Side-chain chemistry of a minibinder for an LprI family protein

A binder for this site on a Novosphingobium protein of the lysozyme inhibitor LprI family must cover a largely helical surface where hydrophobic and charged side chains lie close together. The problem is to bury the former without stranding the latter away from water or a partner.

Target sequence: MGPQTGNVHWGLERSECRRLSELDALLNRTYQSKMRSLSPKDRLSLRDSQRAWLAGLNESCGLGNDAKILDEATSDCFADEVRKRIAQLQQY

Starting sequence of the 93-residue minibinder: QDFDEKYIKYYEGLPEALRLFKKILNDEASIEEAKEFLKLAEKVIKKVEKRVKKEDKEEDEDEDEIVSKLIDMLVFKQFVYTLFLSYIKAKNQ

Modelled complex:
Amino acid sequence: MGPQTGNVHWGLERSECRRLSELDALLNRTYQSKMRSLSPKDRLSLRDSQRAWLAGLNESCGLGNDAKILDEATSDCFADEVRKRIAQLQQY
Amino acid sequence: QDFDEKYIKYYEGLPEALRLFKKILNDEASIEEAKEFLKLAEKVIKKVEKRVKKEDKEEDEDEDEIVSKLIDMLVFKQFVYTLFLSYIKAKNQ
């Protein structure tokens, strides 16, 4: 609990913020590991797929063009999409 | 309390933003300091976005690495706004 013991609400919210960072790291490690295992042709295909996934992510979660202000539902949507992509990459 | 090291590196050249980030993590920032953090962190975001988008346009960049950098930047942006909104929400409890 650390220095957040007196404010339980911030302790909980801080833990959720850390989860986003952890998902990013896992997504990138999974992507890079798969890329290294593929033939040159299949690497190009996966890279195109990852770019397409990234480009579509805003539409999937309703982020809008600016994406400056996010609410809790958008953050949950983003985390869920990243988790789904990790699973997809592991099967690729 | 340690968030990903790459987030810390994004604050190179803007040490006040990093200082305020750490104050937020430790529940030591005022609401005004959290607002200043957001303002400075938006400058960090713009600087990194500009750099990564320029790298994406250069023909000799590593195509595999640039996609990871684009994703990192999107997630960092999400993280900054989520951190700010969550801190303000907690302070209003």

Every structure and every conclusion about binding here came from computation, not measurement. Each mutant was built on, and compared with, the working design, the best up to that point. Mutated residues always belong to the binder, and the residues they touch to the target.

The first mutant was Y7F/E63M. Tyr7, in the first helix, lay against target Ser21, and Glu63, in the long fourth helix, formed a salt bridge with Arg47. The pair was predicted to impair binding. Phe7 had no steady contact, and Met63 touched Arg47 without pairing with its charge, so either lost polar group may have mattered.

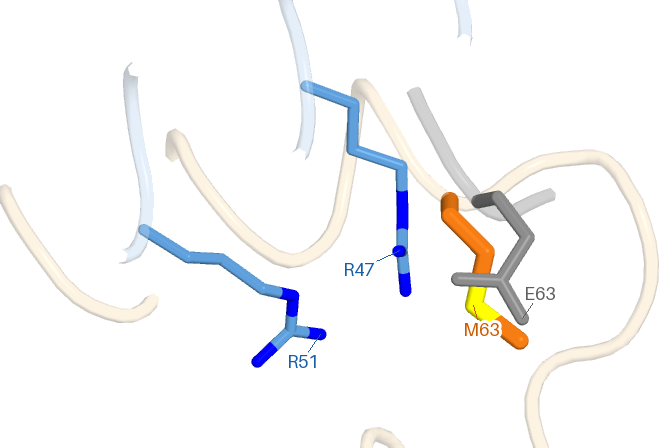
E63M beside target Arg47 and Arg51, with the old side chain gray, the new one orange and target residues blue. These views use one predicted model apiece and draw its polar contacts as dashes; the description keeps to bonds found in a majority of the models.

L74I/V75F altered the fourth helix, where Leu74 met target Leu57 and Phe78, and Val75 met Asp24 and Phe78. This mutant was predicted to stabilize the complex and became the working design. Ile74 lay against Leu54 and Phe78, while Phe75 extended its reach to Leu20, Leu23, Leu27 and Val82. The ring probably filled hydrophobic space that valine could not, although neither mutation was tested alone.

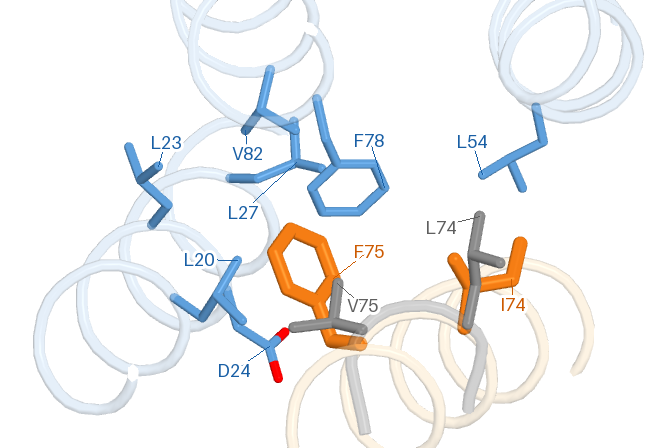
L74I/V75F among target Leu20, Leu23, Asp24, Leu27, Leu54, Phe78 and Val82.

E63P/D64L replaced the partner of target Arg47 and an aspartate that only grazed Tyr31, Gln32, Met35 and Arg47. Binding was predicted to be greatly impaired. Leu64 reached Met35, but Pro63 could form no salt bridge and may have strained the helix.

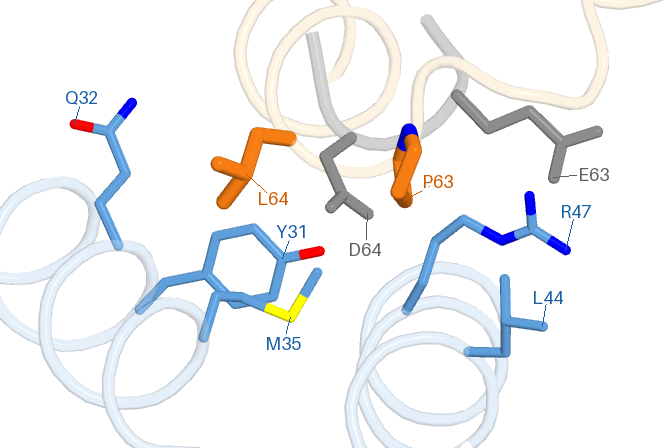
E63P/D64L near target Tyr31, Gln32, Met35 and Arg47.

E63D/F75Y shortened the same glutamate and added a hydroxyl to the ring nestled among the target's leucines. It was predicted to destabilize the complex severely. Asp63 scarcely reached Arg47, and Tyr75 kept only Asp24 and Val82, suggesting that a hydroxyl suited this nonpolar pocket poorly.

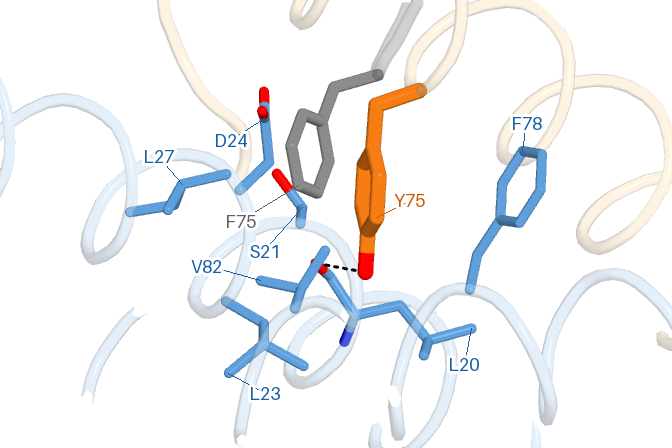
F75Y with target Leu20, Leu23, Asp24, Leu27, Phe78 and Val82.

In D56Y/Q93Y, tyrosines replaced Asp56, a third-helix residue paired with target Arg51, and the terminal Gln93, which touched His9. The prediction was for impaired binding. Tyr93 kept His9 and hydrogen-bonded to Glu13, but Tyr56 merely leaned on Arg51, perhaps a poor exchange for a salt bridge.

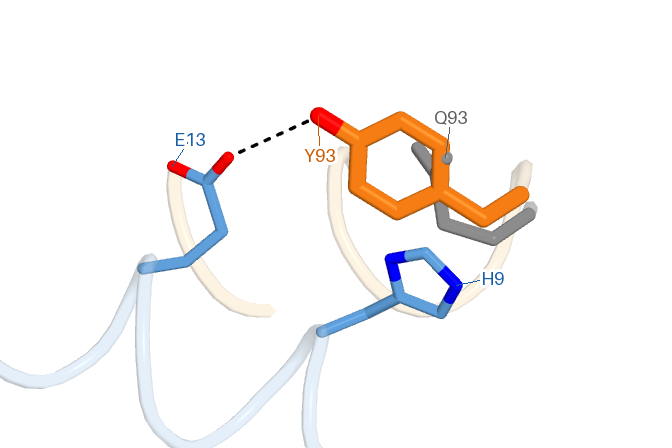
Q93Y beside target His9 and Glu13.

V67F/Y81F changed Val67, enclosed by target Tyr31, Arg47, Gln50 and Arg51, and Tyr81, which rested on the loop at Lys68 and Ile69. The complex was predicted to be strongly destabilized. No reliable binding arrangement emerged; crowding at position 67 was a plausible but unproven cause.

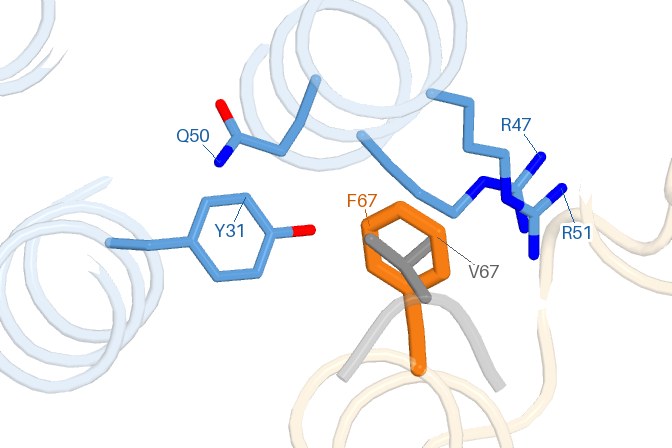
V67F among target Tyr31, Arg47, Gln50 and Arg51.

I24V/I71D involved Ile24, which gripped target Trp10 from the second helix by packing and a backbone hydrogen bond, and Ile71, which touched Gln50 and Leu54. Predicted binding was severely impaired, and the binder could not be placed with confidence. Burying a carboxylate near leucines and the target's Asp24 would probably be costly.

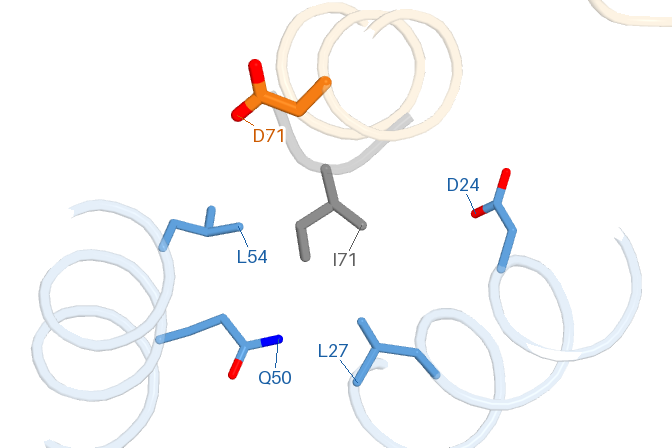
I71D, laid onto the earlier design's pose, near target Asp24, Leu27, Gln50 and Leu54.

I24Y/L25K changed Ile24 together with Leu25, whose backbone hydrogen-bonded to target Trp10 and Arg14. A large destabilization was predicted. The binder shifted, Tyr24 still touched Trp10, and the backbone bonds at both positions disappeared. Added bulk, or a positive charge near Arg14, may have displaced the helix end.

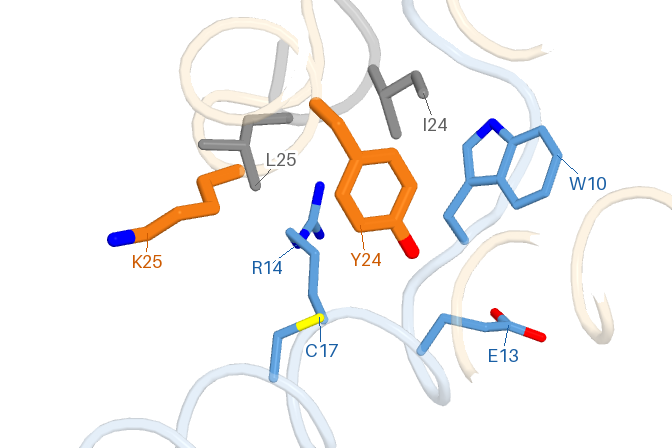
I24Y/L25K near target Trp10, Glu13, Arg14 and Cys17, with the old binder laid onto the new pose.

E59G/I71M combined a loop glutamate lacking steady contacts with the isoleucine against target Gln50 and Leu54. It was predicted to improve binding, and both mutations joined the working design. Met71 kept those partners and added Leu27 and Tyr31, and binder Asp2 gained a backbone hydrogen bond to Ser21. Methionine's flexible reach probably helped, though Gly59, still without target contacts, may have eased the loop.

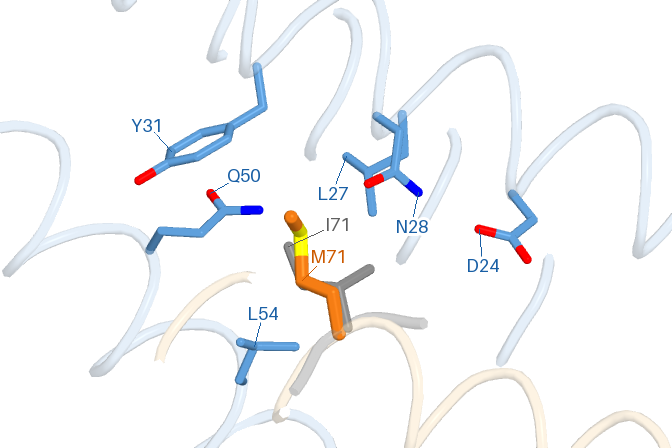
I71M among target Leu27, Tyr31, Gln50 and Leu54.

D56M/T82S removed the salt bridge to target Arg51 and trimmed Thr82, which sat against Glu16 and Cys17. The complex was predicted to be destabilized. Both new side chains only brushed the target, consistent with a need for charge at position 56, for threonine's methyl group, or for both.

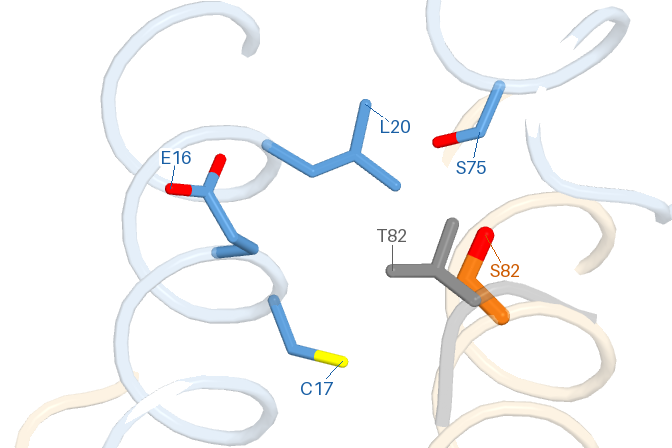
T82S near target Glu16, Cys17, Leu20 and Ser75.

V67I/K91R slightly enlarged the enclosed valine and replaced a lysine that hardly touched target Asn7. Predicted binding was essentially unchanged, so the working design stayed. Ile67 kept valine's partners and Arg91 made no steady contact, implying room for an extra methylene at position 67 but no evident gain.

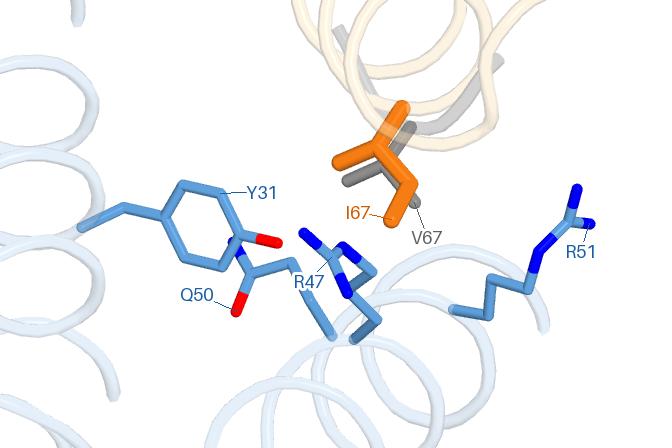
V67I among target Tyr31, Arg47, Gln50 and Arg51.

E42M/L70V changed residues on the fringe of the interface, Glu42 by target Lys68 and Leu70 by Arg51 and Leu54. It was predicted to impair binding greatly. Met42 had no steady partner, Val70 touched Leu54, and the distant binder Asp2 lost its bonds to Arg14 and Ser21. The local contacts did not explain so large an effect.

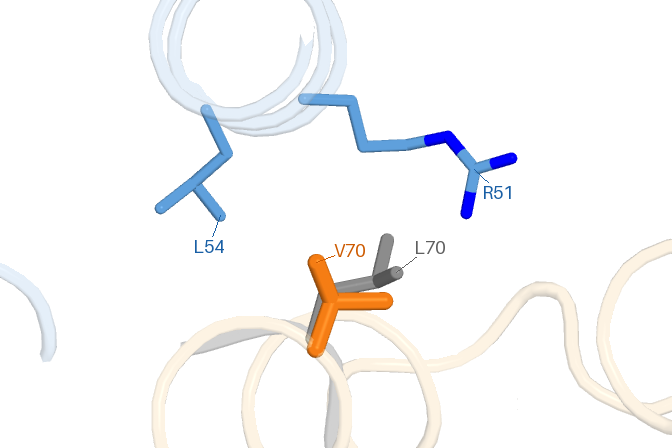
L70V beside target Arg51 and Leu54.

Y7E/L38W altered Tyr7, by then hydrogen-bonded to target Asp24, and Leu38, a third-helix residue without steady target contact. Severe destabilization was predicted. Neither new residue engaged the target, and binder Asp2 and Lys6 lost their salt bridges, possibly because Glu7 repelled Asp24 or tryptophan disturbed the fold.

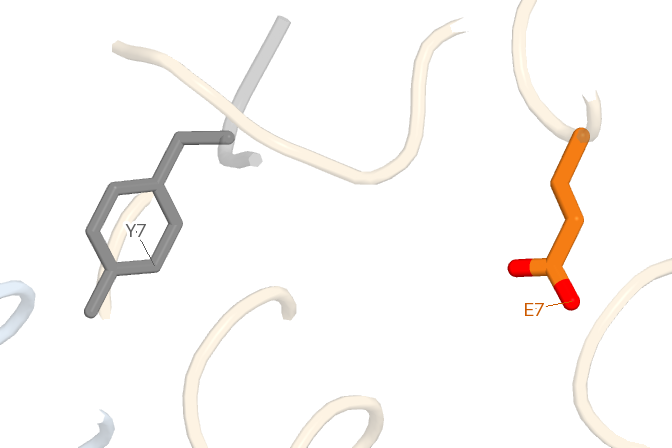
Y7E, with the old binder laid onto the new pose and no target residue close enough to draw.

L38E/E49H changed two third-helix residues, neither in steady touch with the target. Binding was predicted to be greatly impaired. Glu38 reached target Ile69 and His49 remained free, but the binder shifted and again lost those salt bridges. Both replacements of Leu38 accompanied large losses, hinting at a structural role.

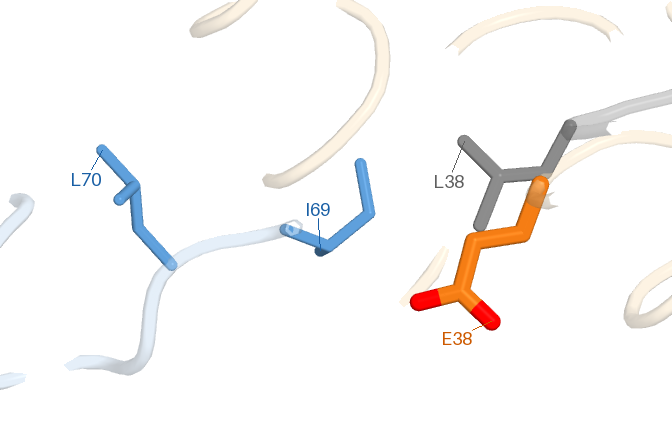
L38E near target Ile69 and Leu70.

I74N/Q93L replaced the isoleucine against target Leu54 and Phe78 and the glutamine against His9. The mutant was predicted to destabilize the complex. Asn74 only skimmed Leu54, and Leu93 let go of His9. A small amide was probably poor cover for that hydrophobic patch.

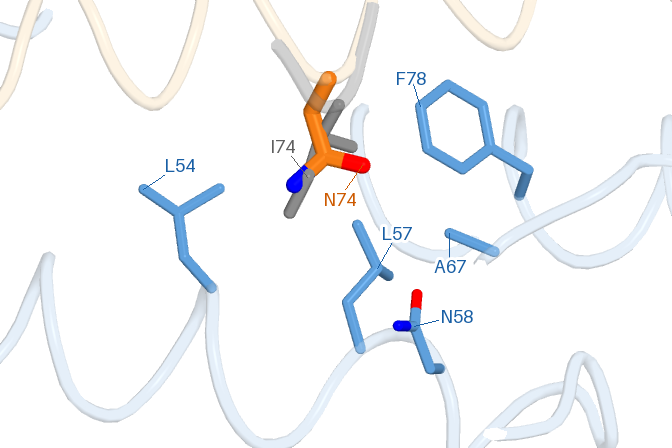
I74N near target Leu54, Leu57 and Phe78.

K77R/Y87L changed Lys77, loosely beside target Asn65, and Tyr87, which lay against Trp10. A large impairment of binding was predicted. Arg77 hydrogen-bonded to Asn58, but Leu87 and the backbone of binder Leu25 both lost Trp10, suggesting that the aromatic ring had supported this region.

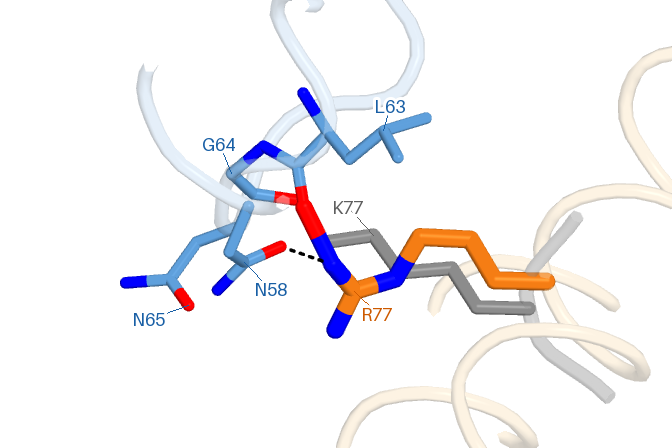
K77R near target Asn58, Leu63 and Asn65.

I24M/F79D altered the isoleucine on target Trp10 and the phenylalanine covering Cys17 and Leu20. It was predicted to destabilize the complex severely, and no dependable structure of the complex resulted. A charge against that nonpolar surface was a likely cause, though Met24 could have contributed.

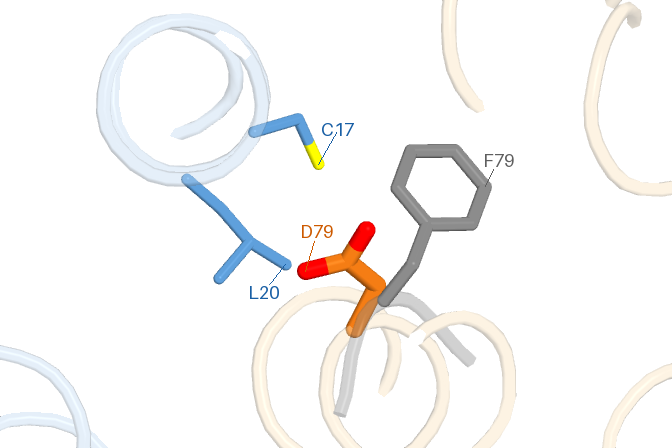
F79D, laid onto the earlier design's pose, beside target Cys17 and Leu20.

D27Q/Y81H changed Asp27, a loop residue on target Trp10, and Tyr81, then resting on target Leu70. Predicted binding was greatly impaired. The binder shifted, Gln27 moved to His9, and binder Ile24 lost its backbone hydrogen bond to Trp10. The smaller, more polar His81 hardly touched the target's loop, so either edge of the interface may have loosened.

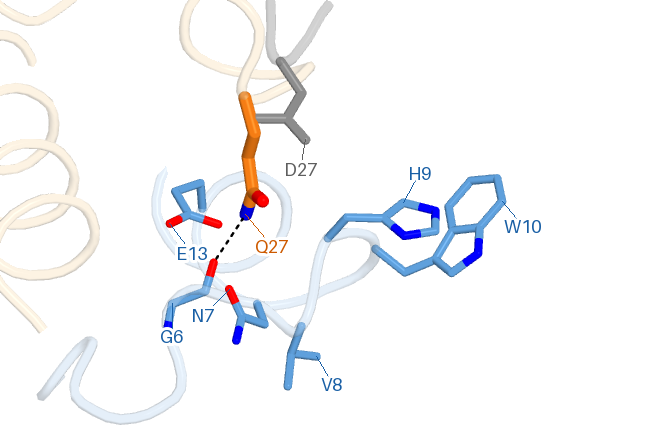
D27Q near target His9, Trp10 and Glu13.

The best design overall carried E59G/I71M/L74I/V75F. It was predicted to bind far better than the starting design, with a confidently modelled interface.

Final sequence: QDFDEKYIKYYEGLPEALRLFKKILNDEASIEEAKEFLKLAEKVIKKVEKRVKKEDKEGDEDEDEIVSKLMDMIFFKQFVYTLFLSYIKAKNQ

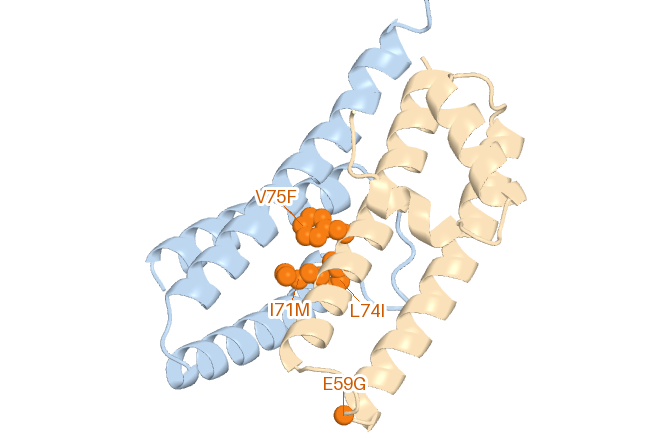
The final complex, with the target pale blue, the binder pale orange and side chains that differ from the start as orange spheres.

The predictions favored a hydrophobic face along the binder's fourth helix: valine or isoleucine at position 67, methionine at 71 reaching target Leu27 and Tyr31, isoleucine at 74 on Leu54 and Phe78, and phenylalanine at 75 in the leucine-lined pocket. They also favored keeping binder Phe79 and Thr82 over target Cys17, Tyr81 on the target's loop, and Ile24, Leu25, Asp27 and Tyr87 around target Trp10. At the rim, they favored binder acids at 56, 63 and 64 near target Arg51 and Arg47, with binder Lys6 and Tyr7 facing Asp24.

They disfavored polar or charged groups at binder positions 71, 74, 75 and 79, an aromatic ring at 67, and replacement of Leu38. Because every mutant carried two mutations, these preferences remain inferences about individual positions.